# Reshaping a minibinder against a Sel1 repeat protein

The surface covered by the binder combines helical side chains, several of them positively charged, with a loop containing glycine, alanine and proline. It belongs to a Sel1 repeat family protein from Hyphomicrobiales, and the sequence used may be a single domain of that protein.

Target sequence: MLTRAGEGVEKSDVEAARWMKQAADARNVAGELEYALMLFNGVGVAKDEPGAAKLLVRAANRDNPVAQNRLARLLAAGRGAPKNLVEAMKWHILARSAGAQDEWLDDQLATLSQEQRAKADEAVRRYLGR

Starting minibinder, 82 residues: MSREDVARLFAFVKAVVEEANEKDEETYEEAVEATLDLLDSYADLDDEELIEALKEYLRTGGDDPESLERLRRVYERALRRR

In silico complex, binder last:
């Protein structure tokens, strides 16, 4: 009984990953985000943190605040791409300004120096003026 | 950067190049531009030789044998130093 219930969930996940990949390939931002999370967690598809990060970078640069928040988390933790607190702060500021509050990121980035914060602020200004 | 960080950065850039080579020109240019900007944010982290090799690999779309060979040498050296 337990194995059949688990098997049914796994098959549903594989089918969902296939549909989200198709949406991501078609540049649907919601599908792109969901597929990135499935890649990151290995849900319905083999785990692929760099592939997830790639999709999040793409969506974040298209002004998607959820993608910006998730990318900031990856960069703060060094998952999918090396840890980069200044770049994480840049994306966190952008996402937060669009309503994506994140207390974990607030805590992780609390230790940035004034110089690091200034670099992040400059990166935000450069992004907004692109 | 740690040994694991070097491998992560390489895997990330490789994933971008592989997808960009399968997409139209505009999509490729956007992905490259976004990734070059990200790579520049790592330049302050002290692995300039690796960053420059990765940027060249990215700019050439993985189609330049000289840039591929340079990246391979620099990548292996970066891993050995860790």
């Amino acid at each position: 009984m337990l194995t059949r219930a688990g098997e049914g969930v796994e098959k549903s996940d594989v089918e969902a990953a296939r549909w989200m990949k198709q949406a991501a390939d078609a540049r649907n931002v919601a599908g792109e985000l969901e597929y990135a999370l499935m890649l990151f967690n290995g849900v319905g598809v083999a785990k692929d943190e760099p592939g997830a990060a790639k999709l999040l970078v793409r969506a974040a640069n298209r002004d998607n605040p959820v993608a910006q928040n998730r990318l900031a988390r990856l960069l703060a933790a060094g998952r999918g791409a090396p840890k980069n607190l200044v770049e994480a702060m840049k994306w966190h500021i952008l996402a937060r300004s669009a309503g994506a509050q994140d207390e974990w990121l607030d805590d992780q980035l609390a230790t940035l120096s004034q110089e690091q914060r200034a670099k992040a602020d400059e990166a935000v200004r450069r992004y907004l003026g692109r | 950067m740690s040994r694991e960080d070097v491998a992560r950065l390489f895997a990330f850039v490789k994933a971008v190049v592989e997808e960009a080579n399968e997409k139209d020109e505009e999509t490729y240019e956007e992905a490259v531009e976004a990734t070059l900007d990200l790579l520049d944010s790592y330049a302050d982290l002290d692995d300039e030789e690796l960053i420059e090799a990765l940027k060249e690999y990215l700019r050439t779309g993985g189609d330049d044998p000289e840039s591929l060979e340079r990246l391979r040498r620099v990548y292996e050296r970066a891993l050995r130093r860790r």

The binder's first helix lies against target A53, K54, V57 and R58, and its second reaches target N61, N84 and E87. Both touch the target loop at P82. All structures and outcomes here are computed, with binding judged from models of the complex rather than measured. Every swap is in the binder, and the starting design is the first running best.

## Trial 1: L38T and D44Y

Binder L38, in the second helix, rests against target E87, while loop residue D44 only grazes target K119. For the binder carrying L38T and D44Y, the predicted association is disfavored relative to the running best.

Y44 hydrogen bonds to target N84 and leans on V86, but T38 merely brushes target V57, and binder E19 loses its salt bridge to target R58. These losses may outweigh what the tyrosine adds, though neither swap is tested alone. Both are dropped.

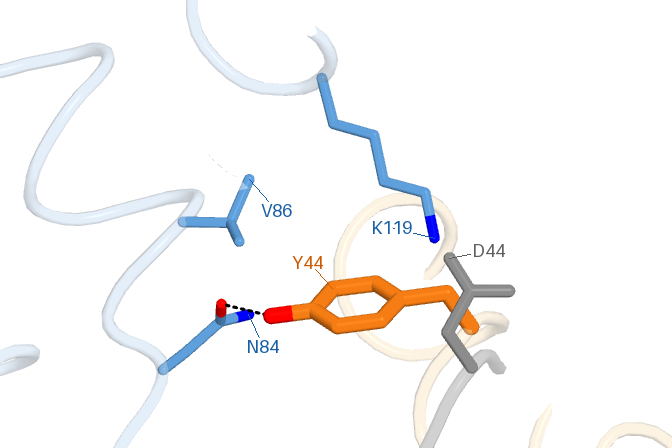
D44Y beside target N84, V86 and K119, with the old side chain gray, the new one orange and target residues blue. Only one of the repeated predictions is pictured each time, with dashes for its possible hydrogen bonds; the text counts only contacts that most of the models share.

## Trial 2: D5L and Y42V

Binder D5, in the first helix, touches target P82. Y42, in the second, lies against target P82 and N84 and hydrogen bonds to the P82 backbone. Together, D5L and Y42V greatly weaken predicted binding.

The variant has no reliable docked position, so its contacts cannot be read. Valine lacks tyrosine's reach and hydroxyl, a plausible cause, but D5L may contribute. Neither is kept.

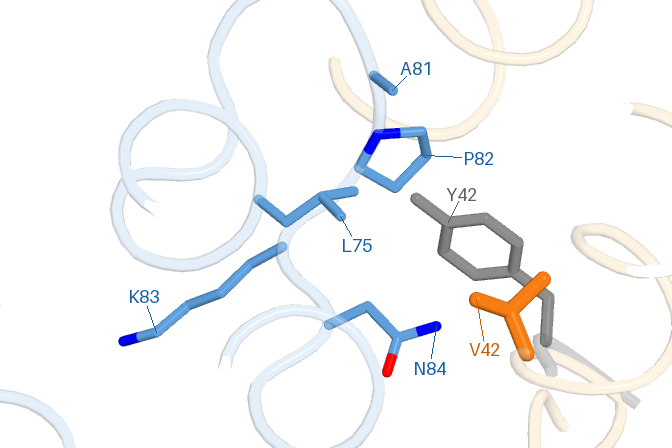
Y42V, overlaid on the earlier design's pose, with target L75, A81, P82, K83 and N84.

## Trial 3: A11G

Binder A11, in the first helix, makes glancing contact with target P50. Introducing A11G keeps the predicted affinity about the same.

G11 still skims P50, suggesting that the methyl group contributes little. Elsewhere, binder A34 leaves target N61 and binder K23 approaches the like-charged target R58, without an evident net cost. The running best retains alanine.

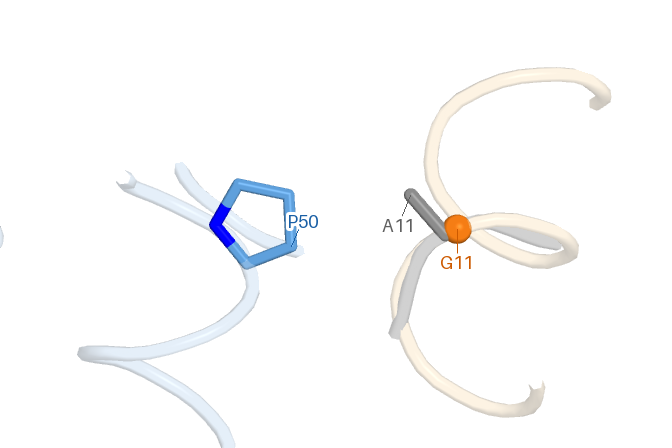
A11G next to target P50.

## Trial 4: E19Y

Binder E19, in the first helix, lies along target K54 and forms salt bridges with K54 and R58. E19Y is predicted to yield a much looser binder.

The model no longer places the binder with confidence. Tyrosine is bulky and neutral, so the likely problem is the loss of a negative charge facing this basic patch. The swap is discarded.

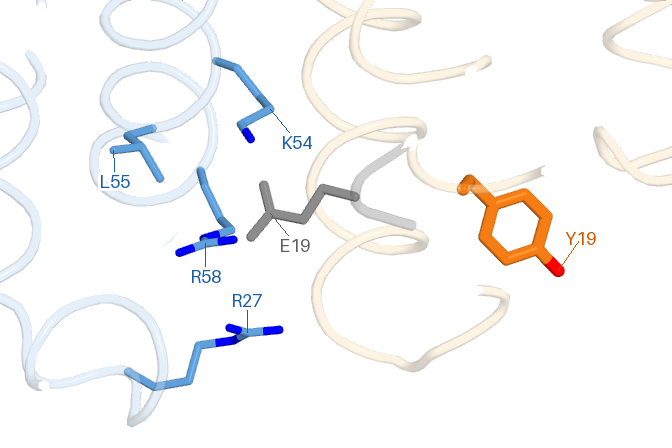
E19Y, overlaid on the earlier design's pose, with target R27, K54, L55 and R58.

## Trial 5: R8F and E19L

Binder R8, in the first helix, rests on target A81, and E19 pairs with target K54 and R58. Benchmarked against the running best, the R8F and E19L variant ranks far lower for predicted binding.

F8 spreads across target P50, A53, G80, A81 and P82. L19 still touches K54 but cannot form salt bridges. Binder D24 gains a salt bridge to target R27, while A34 leaves target N61. Given trial 4, the missing acid is the main suspect, and the effect of F8 alone is unknown. Both swaps are dropped.

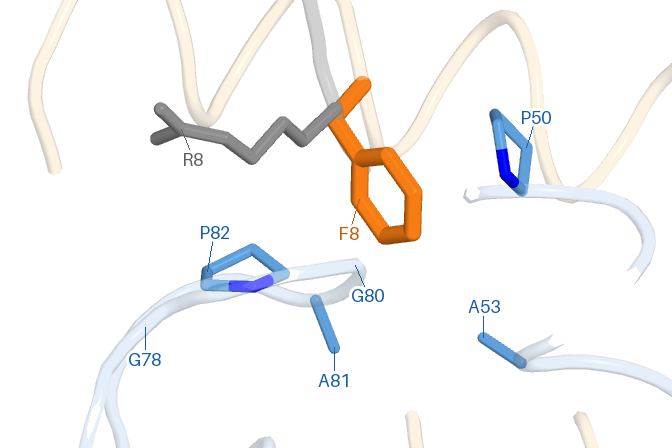
R8F among target P50, A53, G78, G80, A81 and P82.

## Trial 6: F12M and S41G

Binder F12, in the first helix, covers target A53, K54 and V57. S41, in the second, touches target E87 and hydrogen bonds to target N84 through both side chain and backbone. With F12M and S41G, the computed association is on par with the running best.

M12 holds A53 and K54 but releases V57, which binder A34 now touches. G41 preserves only the backbone bond to N84. A flexible hydrophobic chain apparently substitutes for the ring, and the serine hydroxyl seems dispensable in this pairing. The running best is unchanged.

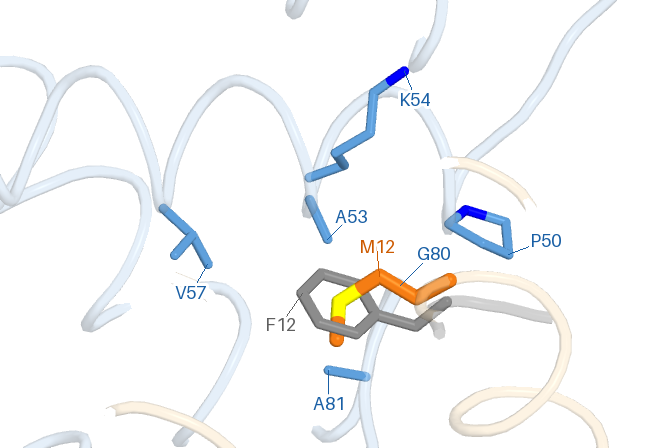
F12M with target P50, A53, K54, V57, G80 and A81.

## Trial 7: Y42N

Binder Y42 sits against target P82 and N84, hydrogen bonded to the proline's backbone. Y42N on its own sharply weakens predicted binding.

No dependable pose emerges. Asparagine can donate a hydrogen bond, but it is probably too short to make this one and offers no ring to lay against proline. With valine in trial 2, this suggests that neither a small polar nor a small nonpolar residue can replace tyrosine. Y42 stays.

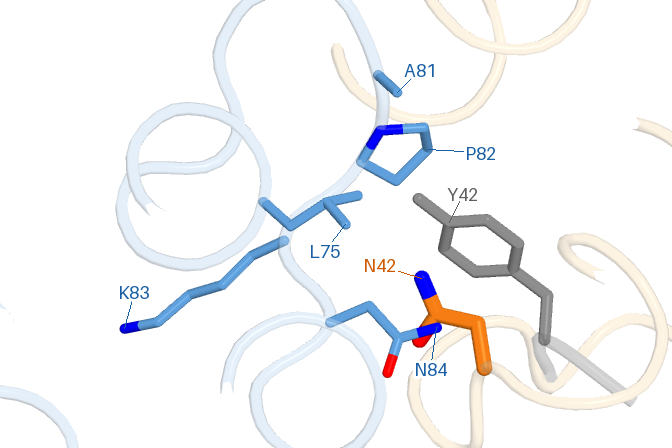
Y42N, overlaid on the earlier design's pose, with target L75, A81, P82, K83 and N84.

## Trial 8: K23L and L38F

Binder K23, in the loop after the first helix, hardly reaches target D25, and L38 rests against target E87. Introducing K23L and L38F greatly raises the predicted affinity.

L23 settles against D25, and F38 contacts the nonpolar target residues V57, L75 and A81. Binder E22 gains a salt bridge to target K21, and A31 meets target R58. The ring may bury more hydrophobic surface, while leucine removes a positive charge near a basic region. This trial cannot separate those effects. Both swaps enter the running best.

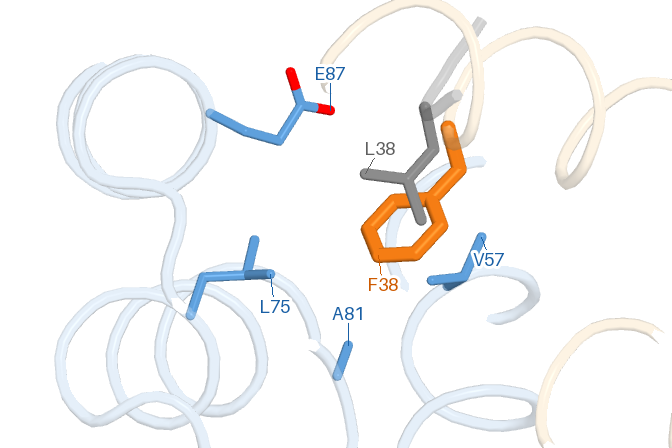
L38F with target V57, L75, A81 and E87.

## Trial 9: E19D and L45F

Binder E19 pairs with target K54 and R58, but in this design it also lies near the like-charged target D25. L45, in the loop after the second helix, touches target N84. E19D and L45F together yield a tighter binder in the prediction.

D19 preserves the salt bridges and the packing against K54, and it is no longer close to D25. F45 contacts N84 as leucine did. The shorter acid may keep the attraction while easing repulsion, although the gain belongs to the pair. Both are carried forward.

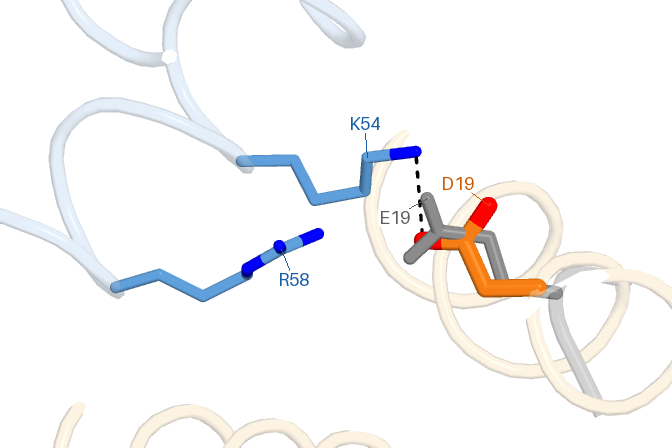
E19D facing target K54 and R58.

## Trial 10: D19L and L23R

Binder D19 is salt bridged to target K54 and R58, and L23 lies against target D25. Against the running best, the D19L and L23R variant ranks far lower for computed binding.

L19 only grazes K54, R23 finds no lasting partner, and binder T27 loses contact with target R27. Removing an acid and adding a base both plausibly work against this positive surface. The result fits the earlier neutral replacements at 19, and neither swap is kept.

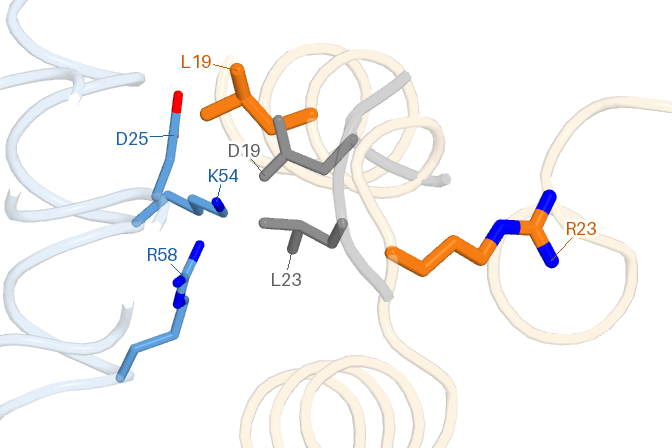
D19L and L23R near target D25, K54 and R58.

## Trial 11: V16I

Binder V16, in the first helix, rests against target K54. For the binder carrying V16I, the modelled association is disfavored relative to the running best.

I16 touches the same lysine, so the contacts do not explain the decline. The extra carbon may crowd a close fit. Valine stays.

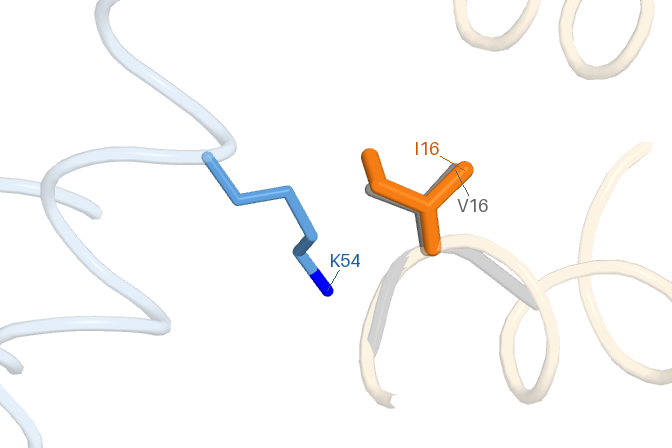
V16I against target K54.

## Trial 12: R8S and F45L

In the running best, binder R8 only skims target P50, G78, G80 and A81, while F45 touches target N84. R8S with F45L has essentially no effect on predicted binding.

S8 lightly brushes target G80, A81 and P82, and L45 still meets N84. Unless the swaps offset each other, the ring at 45 matters little, which points tentatively to D19 as the source of the gain in trial 9. Neither swap is adopted.

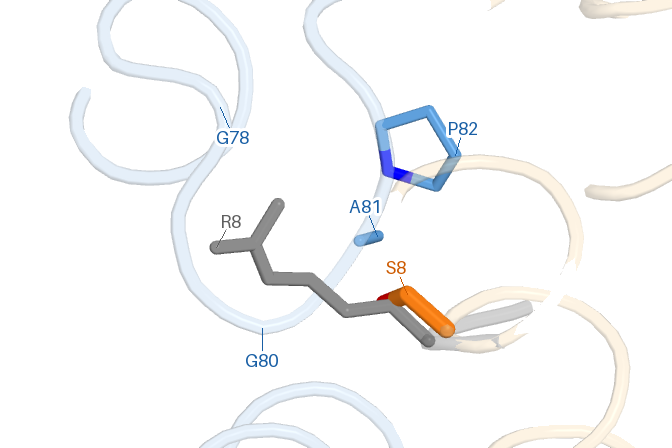
R8S beside target G78, G80, A81 and P82.

## Trial 13: F38L

Binder F38 sits against target V57, L75 and A81. Reintroducing leucine with F38L keeps the predicted affinity roughly level.

L38 returns to target E87, and salt bridges are lost between binder D19 and target R58 and between binder E30 and target R62. The contacts do not explain why this costs so little. The ring is apparently unnecessary in this background, so K23L may account for much of the gain in trial 8. The running best retains F38.

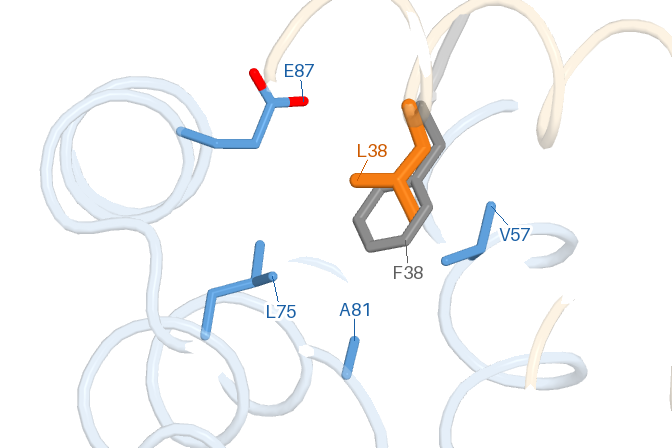
F38L with target V57, L75, A81 and E87.

## Trial 14: R8T and E30D

Binder R8 makes light contact around target P50 and the G78 to A81 stretch. E30, in the second helix, forms salt bridges with target R27 and R62. R8T and E30D are predicted to yield a binder equivalent to the running best.

T8 nestles against G80 and A81. The shorter D30 has no persistent target contact, while binder T27 gains a hydrogen bond to target R27. Either the E30 bridges matter little or the new contacts compensate. The swaps are not carried forward.

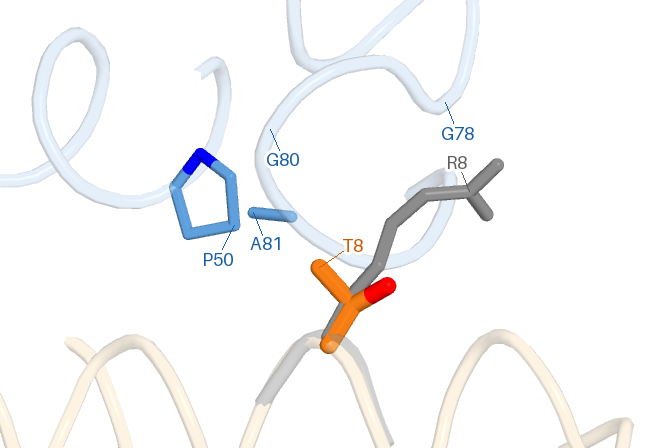
R8T with target P50, G78, G80 and A81.

## Trial 15: R8N

Binder R8 again starts with only faint contacts to target P50, G78, G80 and A81. Benchmarked against the running best, the R8N variant ranks higher for predicted binding.

N8 rests against P50, and here the gain belongs to a single swap. Small size and loss of charge may not be the whole reason, since the serine and threonine variants, each with a second swap, stayed level. Asparagine may simply fit better beside the proline. It joins the running best.

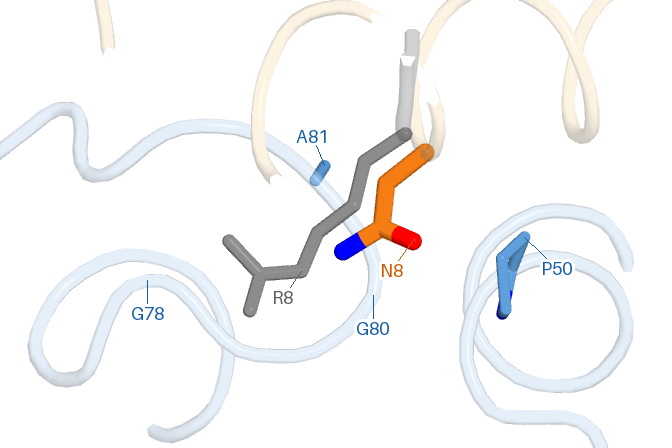
R8N with target P50, G78, G80 and A81.

## Trial 16: N8R and T60S

Binder N8 touches target P50, whereas T60, in the third helix, has no consistent contact with the target. With N8R and T60S, the predicted association is disfavored relative to the running best.

R8 hydrogen bonds to the backbone of target G78 and lies on G80 and A81 instead of P50. S60 remains out of contact. The decline agrees with trial 15 and suggests that an added hydrogen bond need not help, though T60S could contribute. Both are dropped.

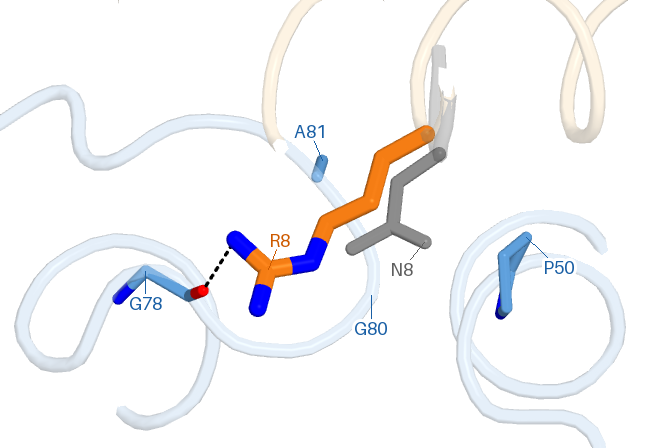
N8R with target P50, G78, G80 and A81.

## The resulting design

The overall best is the design from trial 15, carrying R8N, E19D, K23L, L38F and L45F. Its predicted binding is far better than that of the starting design, and its interface is modelled with confidence.

Final sequence: MSREDVANLFAFVKAVVEDANELDEETYEEAVEATLDFLDSYADFDDEELIEALKEYLRTGGDDPESLERLRRVYERALRRR

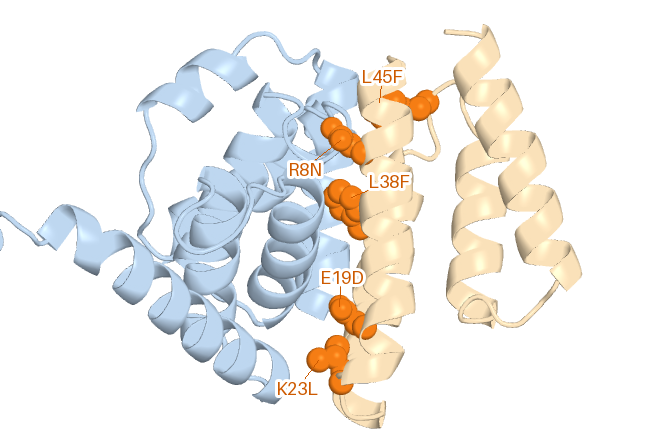
The whole final complex, with the target pale blue, the binder pale orange and side chains that differ from the start as orange spheres.

## What this target wants from a binder

The predictions favor two anchors: an acid at binder position 19 facing target K54 and R58, and tyrosine at 42 against the target loop at P82 and N84. Aspartate may be the better acid, perhaps because it stays clear of target D25.

Around these anchors, the models favor asparagine at binder 8 beside target P50, valine at 16 against target K54, and probably leucine at 23 against target D25. Hydrophobic residues appear to suit binder positions 12, 38 and 45, with some freedom: phenylalanine or methionine at 12, and phenylalanine or leucine at the other two. Binder positions 11, 30 and 41 seem tolerant of the swaps tried.

The predictions argue against neutral residues at 19, short replacements for Y42 and isoleucine at 16, and less firmly against a positive charge at 23 or threonine at 38. Extra contacts elsewhere do not rescue predicted binding in the variant that trades away the acid at 19 while adding a ring at 8, so the anchors come first.